Engineer: Which surface of the target does the binder cover?

Analyst: The target is ribosome-binding factor A from Caldicellulosiruptor bescii, and the binder, an antibody Fv, covers an arginine-rich helix and the loop that follows it. The structures and binding outcomes here are all computed predictions, with no assay behind them.

Engineer: The target sequence is: MQFERSDRVSEEIKKELSDIIQHDLKDPRLCAELISIVKVNMSKDLRHAKVYVSIFDKDKEKVETTMKALENAKPYIRREISRRISLRFTPEITFELDDSIEYGARISQILNQLNIPKEDENIEESEGEEEN

The starting Fv, numbered sequentially along each chain, is: VH: EVQLQQSGPELVQPGASVKISCKTSGYDLTSKYMHWVKQSHGKSLEWIGGIVPIDDEISYKQSFKDKATLTVDKSSSTAYMELNSLTSEDSAVYYCATIQDDYWGQGTLVTVSA VL: DILLTQSPAILSVSPGERVSFSCRASQSVDYNLHWFQQRINGSPRLLIEYAVLLSSGIPSRFSGSGSGTDFTLTINSVESEDIADYYCQQSESEPWTFGSGTKLEIK

A model of the two together, with the target as the first chain:
């Protein structure tokens, strides 16, 4: 069966927002090693988008700085979304940090598969993307 | 490269209808909102409505719901606005625009003879 | 409908002066406020998007500020080519609405 229009728009926003973050935002405060859009939940009226982000870096200060930079970039992000997706209203965007256990467990599993030693207490993890 | 070319000025009698065209080039009419805006002489801009052809989604300001009809001909890349039952209050310049992309037509003057 | 009130109706300034245009919304529009310039016999031209973003090709002497209900367009050093009407426009809720405009005159 077909999904609701809000589900289809959620996937389109996820795709475009991922591209905007990777290619169009030039803010040096987007400094974390890995920034991923995990999920976008659109409201049924298409006025609100809740965006779950995963931000990964060995330096937790960089995670916090990156999250603040995303919040400060909302006007720019909304302008870019309005140019790429034809909606009656450009949705309001709310960023939520997603640090789910599922992501942490997957990162640990990837490290184990790569056989990376943990004897270096400063090993940085650079994996954890789940974007399709 | 992107152009929105509107039809020429109209001088019409009260009670008549007019259909304004907005031909687009360098722009994919099917995927973007086309808006229509009214500007009476010496006054501000007033949003009439908009149309997104891909979803056949049309929105009107309530005061224009019975006055204006928005359509699109995808084969000719032309948007249209028809204004019916014209009165002197309808005398204005009318614009088509993709407001967020800042593409505007040159405006179409409609004058309803008193 | 969201009413946008612009003040003053007319600004008359000398070249090189700093000028500010005010726009106040009857209810919050968050950052969904935009500024347009319209020269005589011209179509509107987008200056500022989402309250603060300078539109492509617009000189850096233009800037926007504000959020919620109170917004300001500023020209840091007015030039003669800035003679125009200036409008704010909100896209928070349909119907989209424009302010009444402020006319900029240069002496």
């Amino acid at each position: 069966m077909q999904f609701e229009r809000s589900d289809r728009v959620s996937e389109e926003i996820k795709k475009e927002l991922s591209d905007i973050i990777q290619h169009d935002l030039k803010d040096p405060r987007l400094c974390a090693e890995l920034i991923s859009i995990v999920k976008v939940n659109m409201s049924k009226d298409l006025r609100h988008a809740k965006v779950y982000v995963s931000i990964f870096d060995k330096d937790k200060e960089k995670v916090e700085t990156t999250m603040k930079a995303l919040e400060n970039a909302k006007p720019y992000i909304r302008r870019e979304i309005s140019r790429r997706i034809s909606l009656r209203f450009t949705p309001e965007i709310t960023f939520e940090l997603d640090d789910s256990i599922e992501y942490g467990a997957r990162i640990s599993q990837i490290l184990n598969q790569l056989n990376i030693p943990k004897e270096d207490e400063n090993i940085e993890e650079s994996e954890g993307e789940e974007e399709n | 490269e992107v152009q929105l070319q509107q039809s020429g000025p109209e001088l019409v009698q009260p009670g008549a209808s007019v259909k304004i065209s907005c031909k687009t080039s360098g722009y994919d009419l099917t995927s973007k909102y086309m808006h229509w805006v009214k500007q009476s002489h010496g006054k501000s801009l007033e949003w009439i409505g908009g149309i997104v052809p891909i979803d056949d989604e049309i929105s009107y300001k309530q005061s224009f719901k019975d006055k204006a009809t928005l359509t699109v001909d995808k084969s000719s890349s032309t948007a249209y606005m028809e204004l019916n039952s014209l009165t002197s209050e309808d005398s204005a310049v009318y614009y088509c625009a993709t407001i967020q992309d800042d593409y505007w037509g040159q405006g179409t003057l409609v004058t309803v003879s008193a | 409908d969201i009413l946008l009130t612009q003040s003053p109706a007319i600004l008359s300034v000398s070249p090189g002066e700093r000028v500010s245009f005010s726009c106040r919304a009857s209810q919050s529009v968050d950052y969904n406020l935009h500024w347009f310039q319209q020269r005589i016999n011209g179509s509107p031209r987008l200056l500022i998007e989402y309250a603060v973003l300078l539109s492509s090709g617009i000189p850096s002497r233009f800037s926007g500020s504000g959020s919620g209900t109170d917004f300001t367009l500023t020209i840091n050093s007015v030039e003669s080519e800035d003679i125009a009407d200036y409008y704010c426009q909100q896209s928070e809720s349909e119907p989209w609405t424009f302010g009444s405009g402020t006319k900029l005159e240069i002496k």

How do they meet?

Analyst: Light-chain Y50, V52 and L53 lie against the target helix around P75, while heavy-chain Y33 rests on target L87 and R88. Acidic side chains pair with target arginines: heavy-chain D55 and E57 with R5, heavy-chain E57 and light-chain E94 with R88, light-chain E49 with R79 and R83, and light-chain E92 with R47.

Engineer: What does heavy-chain K32F do?

Analyst: Predicted binding is weaker. In CDR-H1, the lysine hydrogen-bonds to the backbone of target R83, and its own backbone bonds to target S86. Phenylalanine has no side-chain donor, which may matter, but the mutant's placement is too uncertain to read its contacts. The starting design remains the current lead.

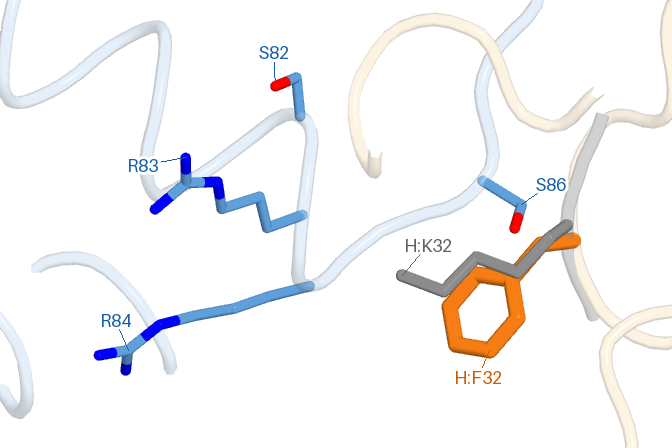
Heavy-chain K32F is shown near target S82, R83, R84 and S86, with the old side chain gray, the new one orange and target residues blue. These views use one predicted model apiece and draw its polar contacts as dashes; a bond that most other predictions lack is treated as absent in the text.

Engineer: And light-chain N32D?

Analyst: Predicted affinity increases. This CDR-L1 asparagine hydrogen-bonds to target R78 and E92, whereas aspartate, nearly the same shape, forms a salt bridge with R78. Light-chain Y50 also gains hydrogen bonds to target S82 and T90 and packs against T90. The charge pair and the better-seated tyrosine plausibly account for the gain, and this mutant becomes the current lead.

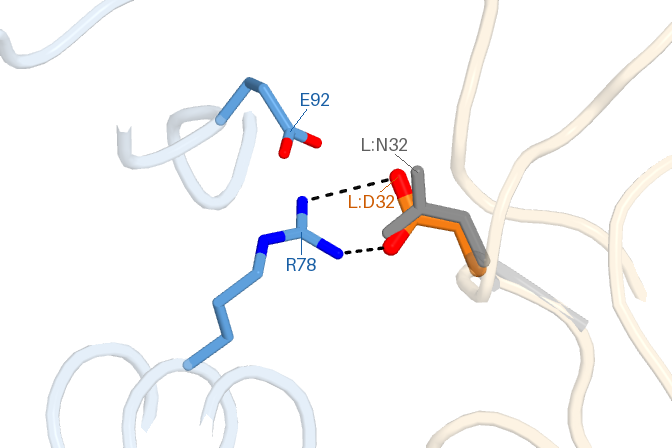
Light-chain N32D is shown with target R78 and E92.

Engineer: What about light-chain Y31G, next door?

Analyst: The predicted effect is positive. The tyrosine has no lasting contact with the target, and glycine only grazes target R78, so the contacts don't explain it. Perhaps a smaller, more flexible residue lets CDR-L1 settle. The current lead now carries light-chain Y31G and N32D.

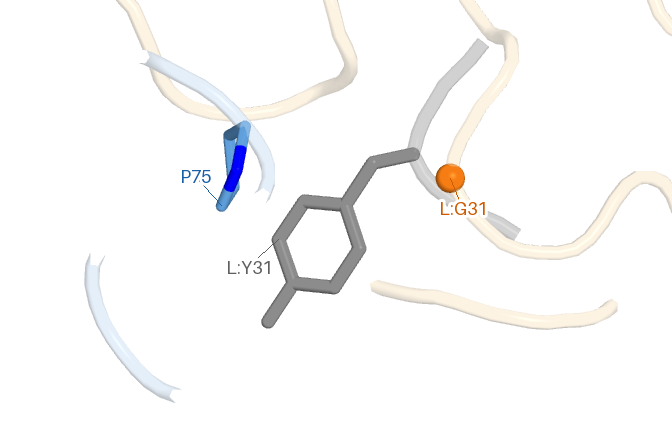
Light-chain Y31G is shown with target P75.

Engineer: How does light-chain S55D fare?

Analyst: It is expected to be a weaker binder. The CDR-L2 serine brushes target R79, and aspartate brushes R83 instead, forming no salt bridge. Meanwhile, light-chain Y50 loses its packing on target T90. An acid near arginines apparently offers little unless it can pair with one. Serine stays.

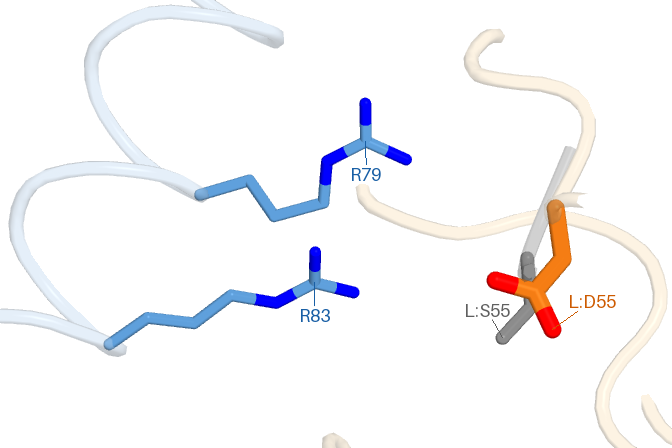
Light-chain S55D is shown with target R79 and R83.

Engineer: Take heavy-chain D55Y with light-chain Y50N.

Analyst: Predicted affinity decreases sharply. In CDR-H2, a salt bridge to target R5 gives way to tyrosine packing on R5 and S86. In CDR-L2, Y50 spans target P75, R78, R79 and T90 and hydrogen-bonds to T90, while asparagine reaches only P75, touching it and bonding to its backbone. Either loss could be responsible, and neither replacement is kept.

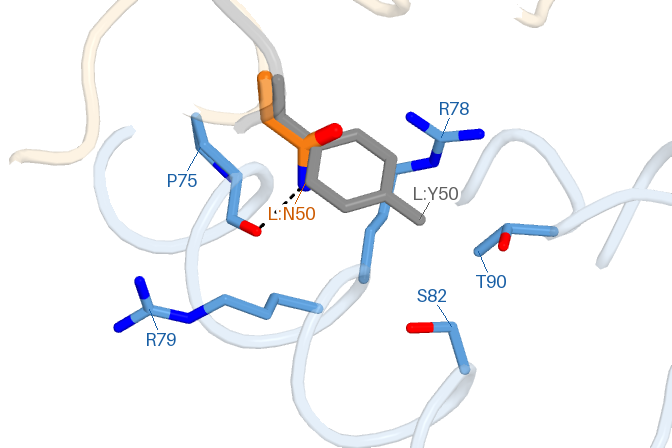
Light-chain Y50N is shown with target P75, R78, R79, S82 and T90.

Engineer: What comes of heavy-chain S59N with light-chain S93D?

Analyst: Predicted binding is essentially unchanged. The CDR-H2 serine only skims target R88, whereas asparagine hydrogen-bonds to it and packs against it, and light-chain E94 gains packing there too. In CDR-L3, serine grazes target F89, and aspartate grazes both F89 and R47. The added contacts bring no net benefit, so the current lead stands.

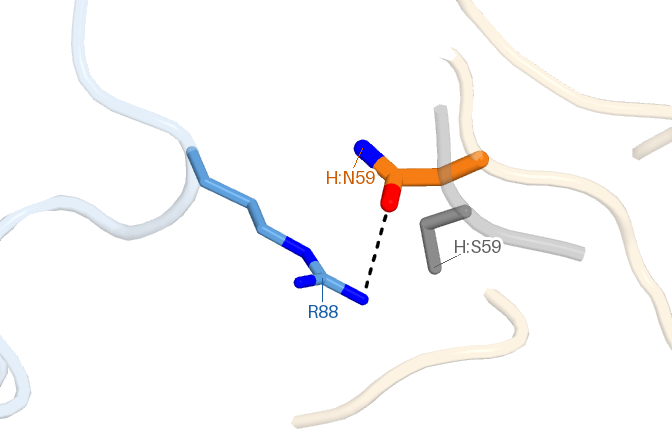
Heavy-chain S59N is shown with target R88.

Engineer: And heavy-chain K32F/I54K?

Analyst: The predicted effect is neutral. Phenylalanine gives up the bond to the backbone of target R83 and finds no steady partner. In CDR-H2, where isoleucine has no stable contact, lysine forms a salt bridge with target E12 but sits near the like charge of R8. That bridge may offset the loss, although the lead has changed since K32F alone, so compensation is uncertain. The pair is left behind.

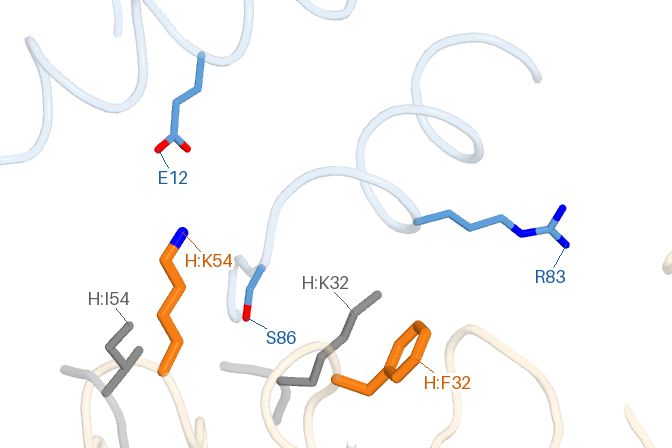
Heavy-chain K32F/I54K is shown with target E12, R83 and S86.

Engineer: Does light-chain V52I change anything?

Analyst: Predicted affinity holds level. Both side chains pack on target P75 from CDR-L2, and light-chain E94 picks up packing on target R88. The proline seems equally well served by either branched hydrophobic residue. The current lead keeps valine.

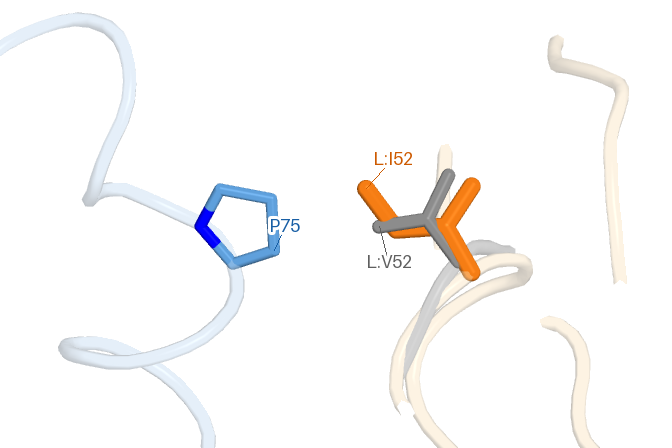
Light-chain V52I is shown with target P75.

Engineer: What happens with light-chain Y50W/E94W?

Analyst: This mutant is expected to be a much weaker binder. Tryptophan at 50 still covers target P75, R78, R79 and T90, but loses the hydrogen bond to T90. At 94, in CDR-L3, glutamate bridges to target R88 and packs on F89, while tryptophan merely packs on both. Bulk apparently cannot stand in for these polar interactions, though the two effects can't be separated. Both are discarded.

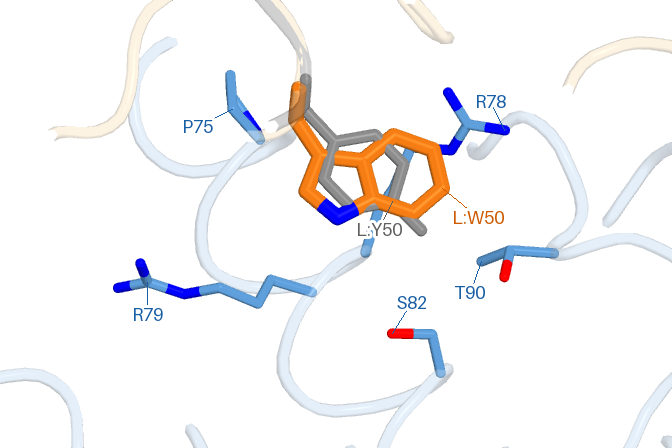
Light-chain Y50W is shown with target P75, R78, R79, S82 and T90.

Engineer: How about heavy-chain Y33L?

Analyst: Predicted binding stays about the same. The CDR-H1 tyrosine lies against target L87 and R88, and leucine retains only the R88 contact. This suggests the aromatic ring is dispensable when another nonpolar group meets the arginine's long side chain. With no gain, tyrosine stays.

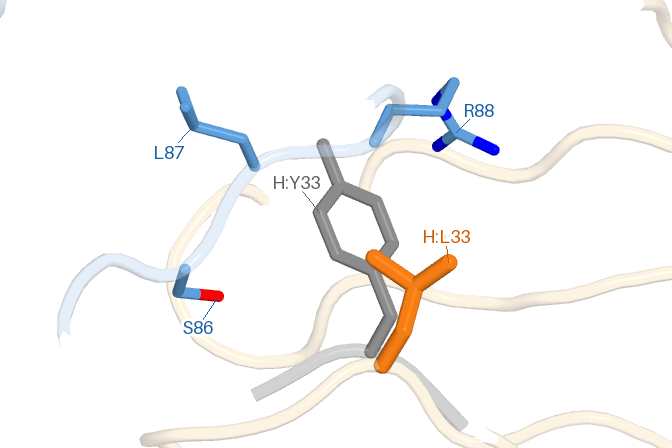
Heavy-chain Y33L is shown with target S86, L87 and R88.

Engineer: And heavy-chain Y33N together with light-chain Y50G?

Analyst: The pair is computed to be strongly unfavorable. Asparagine trades packing on target L87 and R88 for a hydrogen bond to the L87 backbone, and heavy-chain V52 now packs on R88. Glycine loses every steady contact that light-chain Y50 makes. That empty space is a plausible cause, but the asparagine may contribute. The current lead is unchanged.

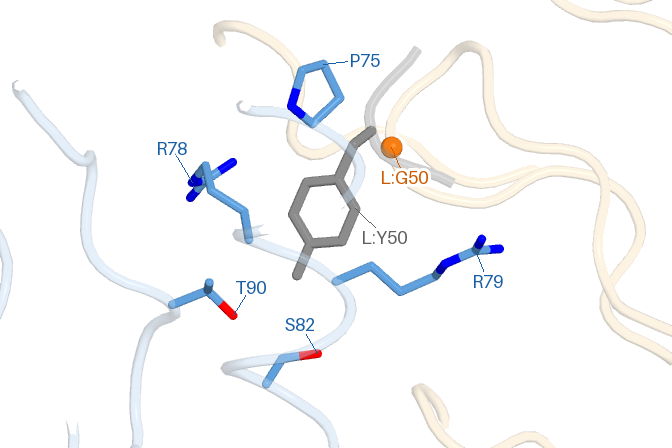
Light-chain Y50G is shown with target P75, R78, R79, S82 and T90.

Engineer: What is the prediction for light-chain S91Y/E94M?

Analyst: Predicted binding is far weaker. At 91 in CDR-L3, tyrosine only brushes target F89, as serine does. Methionine at 94 packs on target R88 and F89 but cannot form the salt bridge. The missing charge is a reasonable suspect, though the larger residue at 91 could also disturb the loop. Neither goes forward.

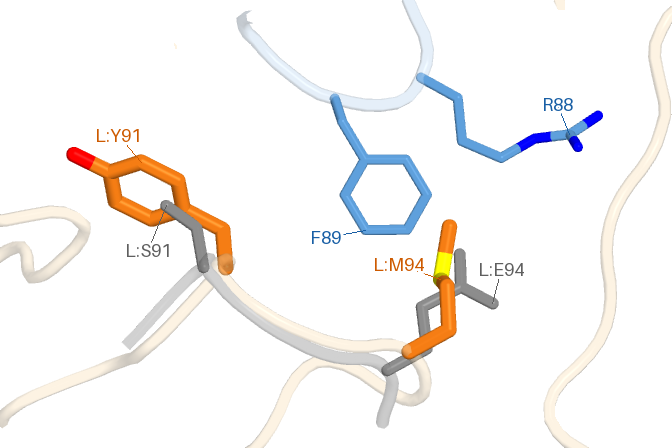
Light-chain S91Y/E94M is shown with target R88 and F89.

Engineer: And light-chain E94R on its own?

Analyst: The predicted effect is strongly negative. Arginine keeps the packing on target F89 and hydrogen-bonds to the R88 backbone, but puts a positive charge beside R88 in place of a salt bridge. This single replacement shows that the position matters. A need for negative charge would fit the tryptophan and methionine mutants too. Glutamate stays.

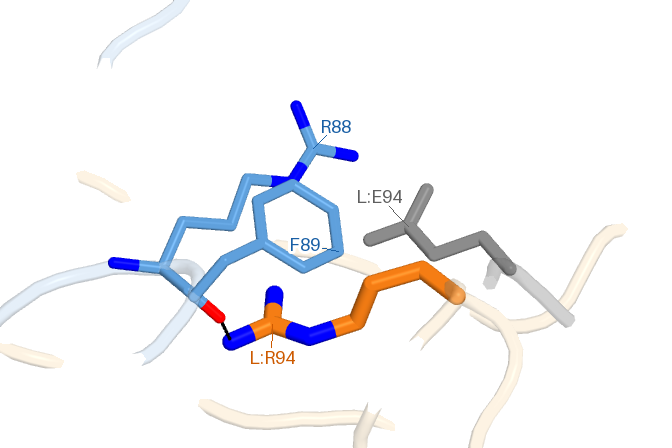
Light-chain E94R is shown with target R88 and F89.

Engineer: What about heavy-chain D102N with light-chain D30G?

Analyst: This mutant is expected to be a stronger binder. Position 102 in CDR-H3 has no steady target contact with either residue. The CDR-L1 aspartate sits near target E92, and glycine removes that like-charge encounter without adding contacts. Relief of repulsion is plausible, but neither replacement appears alone, so the credit belongs to the pair. Both join the current lead.

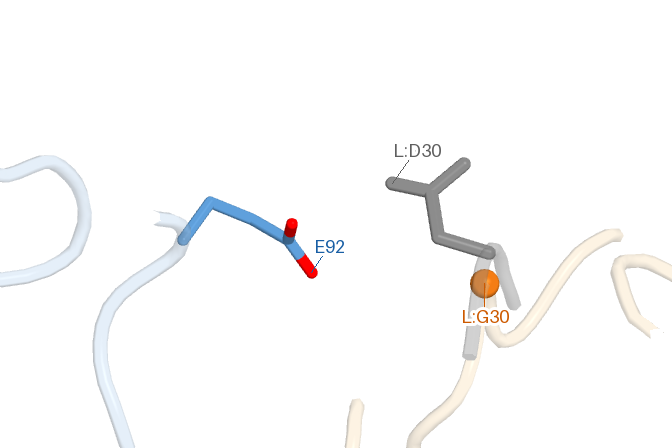
Light-chain D30G is shown with target E92.

Engineer: How does light-chain L54I turn out?

Analyst: Predicted affinity shows no real change. The backbone of this CDR-L2 leucine hydrogen-bonds to target R79, while isoleucine leaves only a glancing contact. That bond seems to contribute little, and the current lead retains leucine.

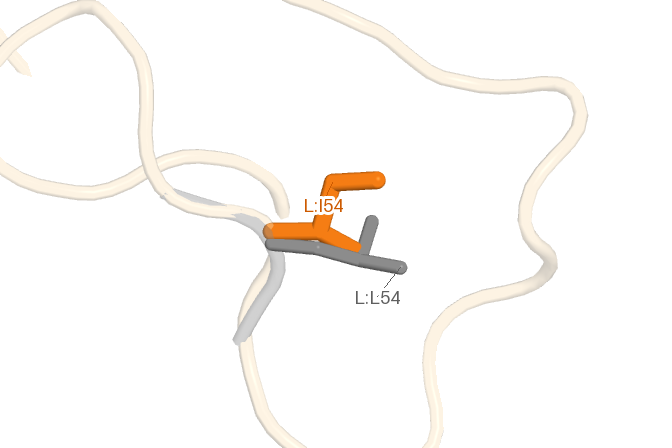
Light-chain L54I is shown, with no target residue close enough to be drawn.

Engineer: And light-chain D32W/E49D?

Analyst: Predicted affinity decreases greatly, and the Fv adopts a different pose. D32 pairs with target R78, despite the nearby like charge of target E92, and framework residue E49 packs on R79 and bridges to R79 and R83. In the mutant, tryptophan lies against target M42, S43, H48, A49 and K50, bonding to the M42 backbone. The shorter acid at 49 pairs with target K50, close to the like charge of E96. Losing the helix salt bridges may release the original pose, though the blame can't be divided. The pair is dropped.

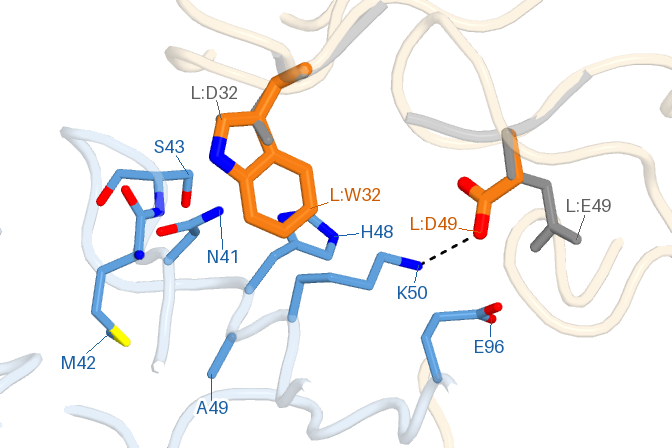
Light-chain D32W/E49D is shown with the old binder laid onto the new pose, near target N41, M42, S43, H48, A49, K50 and E96.

Engineer: Which design comes out best overall?

Analyst: It carries light-chain D30G/Y31G/N32D and heavy-chain D102N. Its predicted binding is much stronger than the starting design's, and its interface is modelled with confidence. The sequence is: VH: EVQLQQSGPELVQPGASVKISCKTSGYDLTSKYMHWVKQSHGKSLEWIGGIVPIDDEISYKQSFKDKATLTVDKSSSTAYMELNSLTSEDSAVYYCATIQDNYWGQGTLVTVSA VL: DILLTQSPAILSVSPGERVSFSCRASQSVGGDLHWFQQRINGSPRLLIEYAVLLSSGIPSRFSGSGSGTDFTLTINSVESEDIADYYCQQSESEPWTFGSGTKLEIK

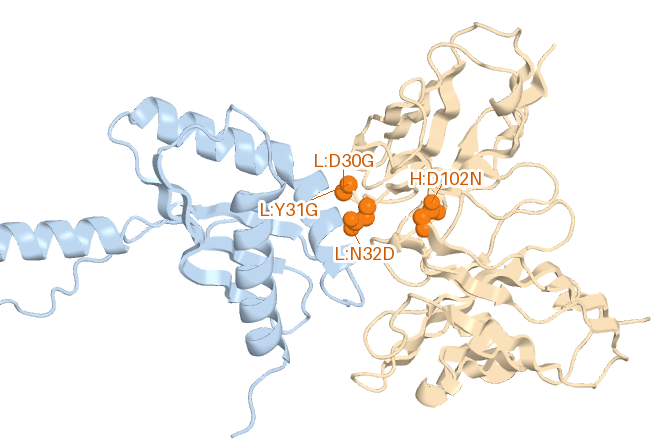
The whole final complex is shown with the target pale blue, the binder pale orange and side chains that differ from the start as orange spheres.

Engineer: So what does this target want from a binder?

Analyst: The predictions favor acids placed to pair directly with its arginines. The clearest cases are light-chain D32 against target R78 and light-chain E94 against R88. Light-chain E49 and E92 and heavy-chain D55 and E57 also form salt bridges, though their individual worth is unresolved.

They also favor keeping light-chain Y50, whose ring lies on target R78 and R79 and whose hydroxyl can bond to S82 and T90, although it changes only in double mutants. Heavy-chain K32 appears useful as a donor to the target R83 backbone. Light-chain 52 accepts valine or isoleucine, and heavy-chain 33 tyrosine or leucine. Glycine suits light-chain 31, and also 30 when accompanied by heavy-chain N102.

The predictions argue against a positive charge at light-chain 94, an unpaired acid at light-chain 55, and combinations that trade salt bridges for bulky packing.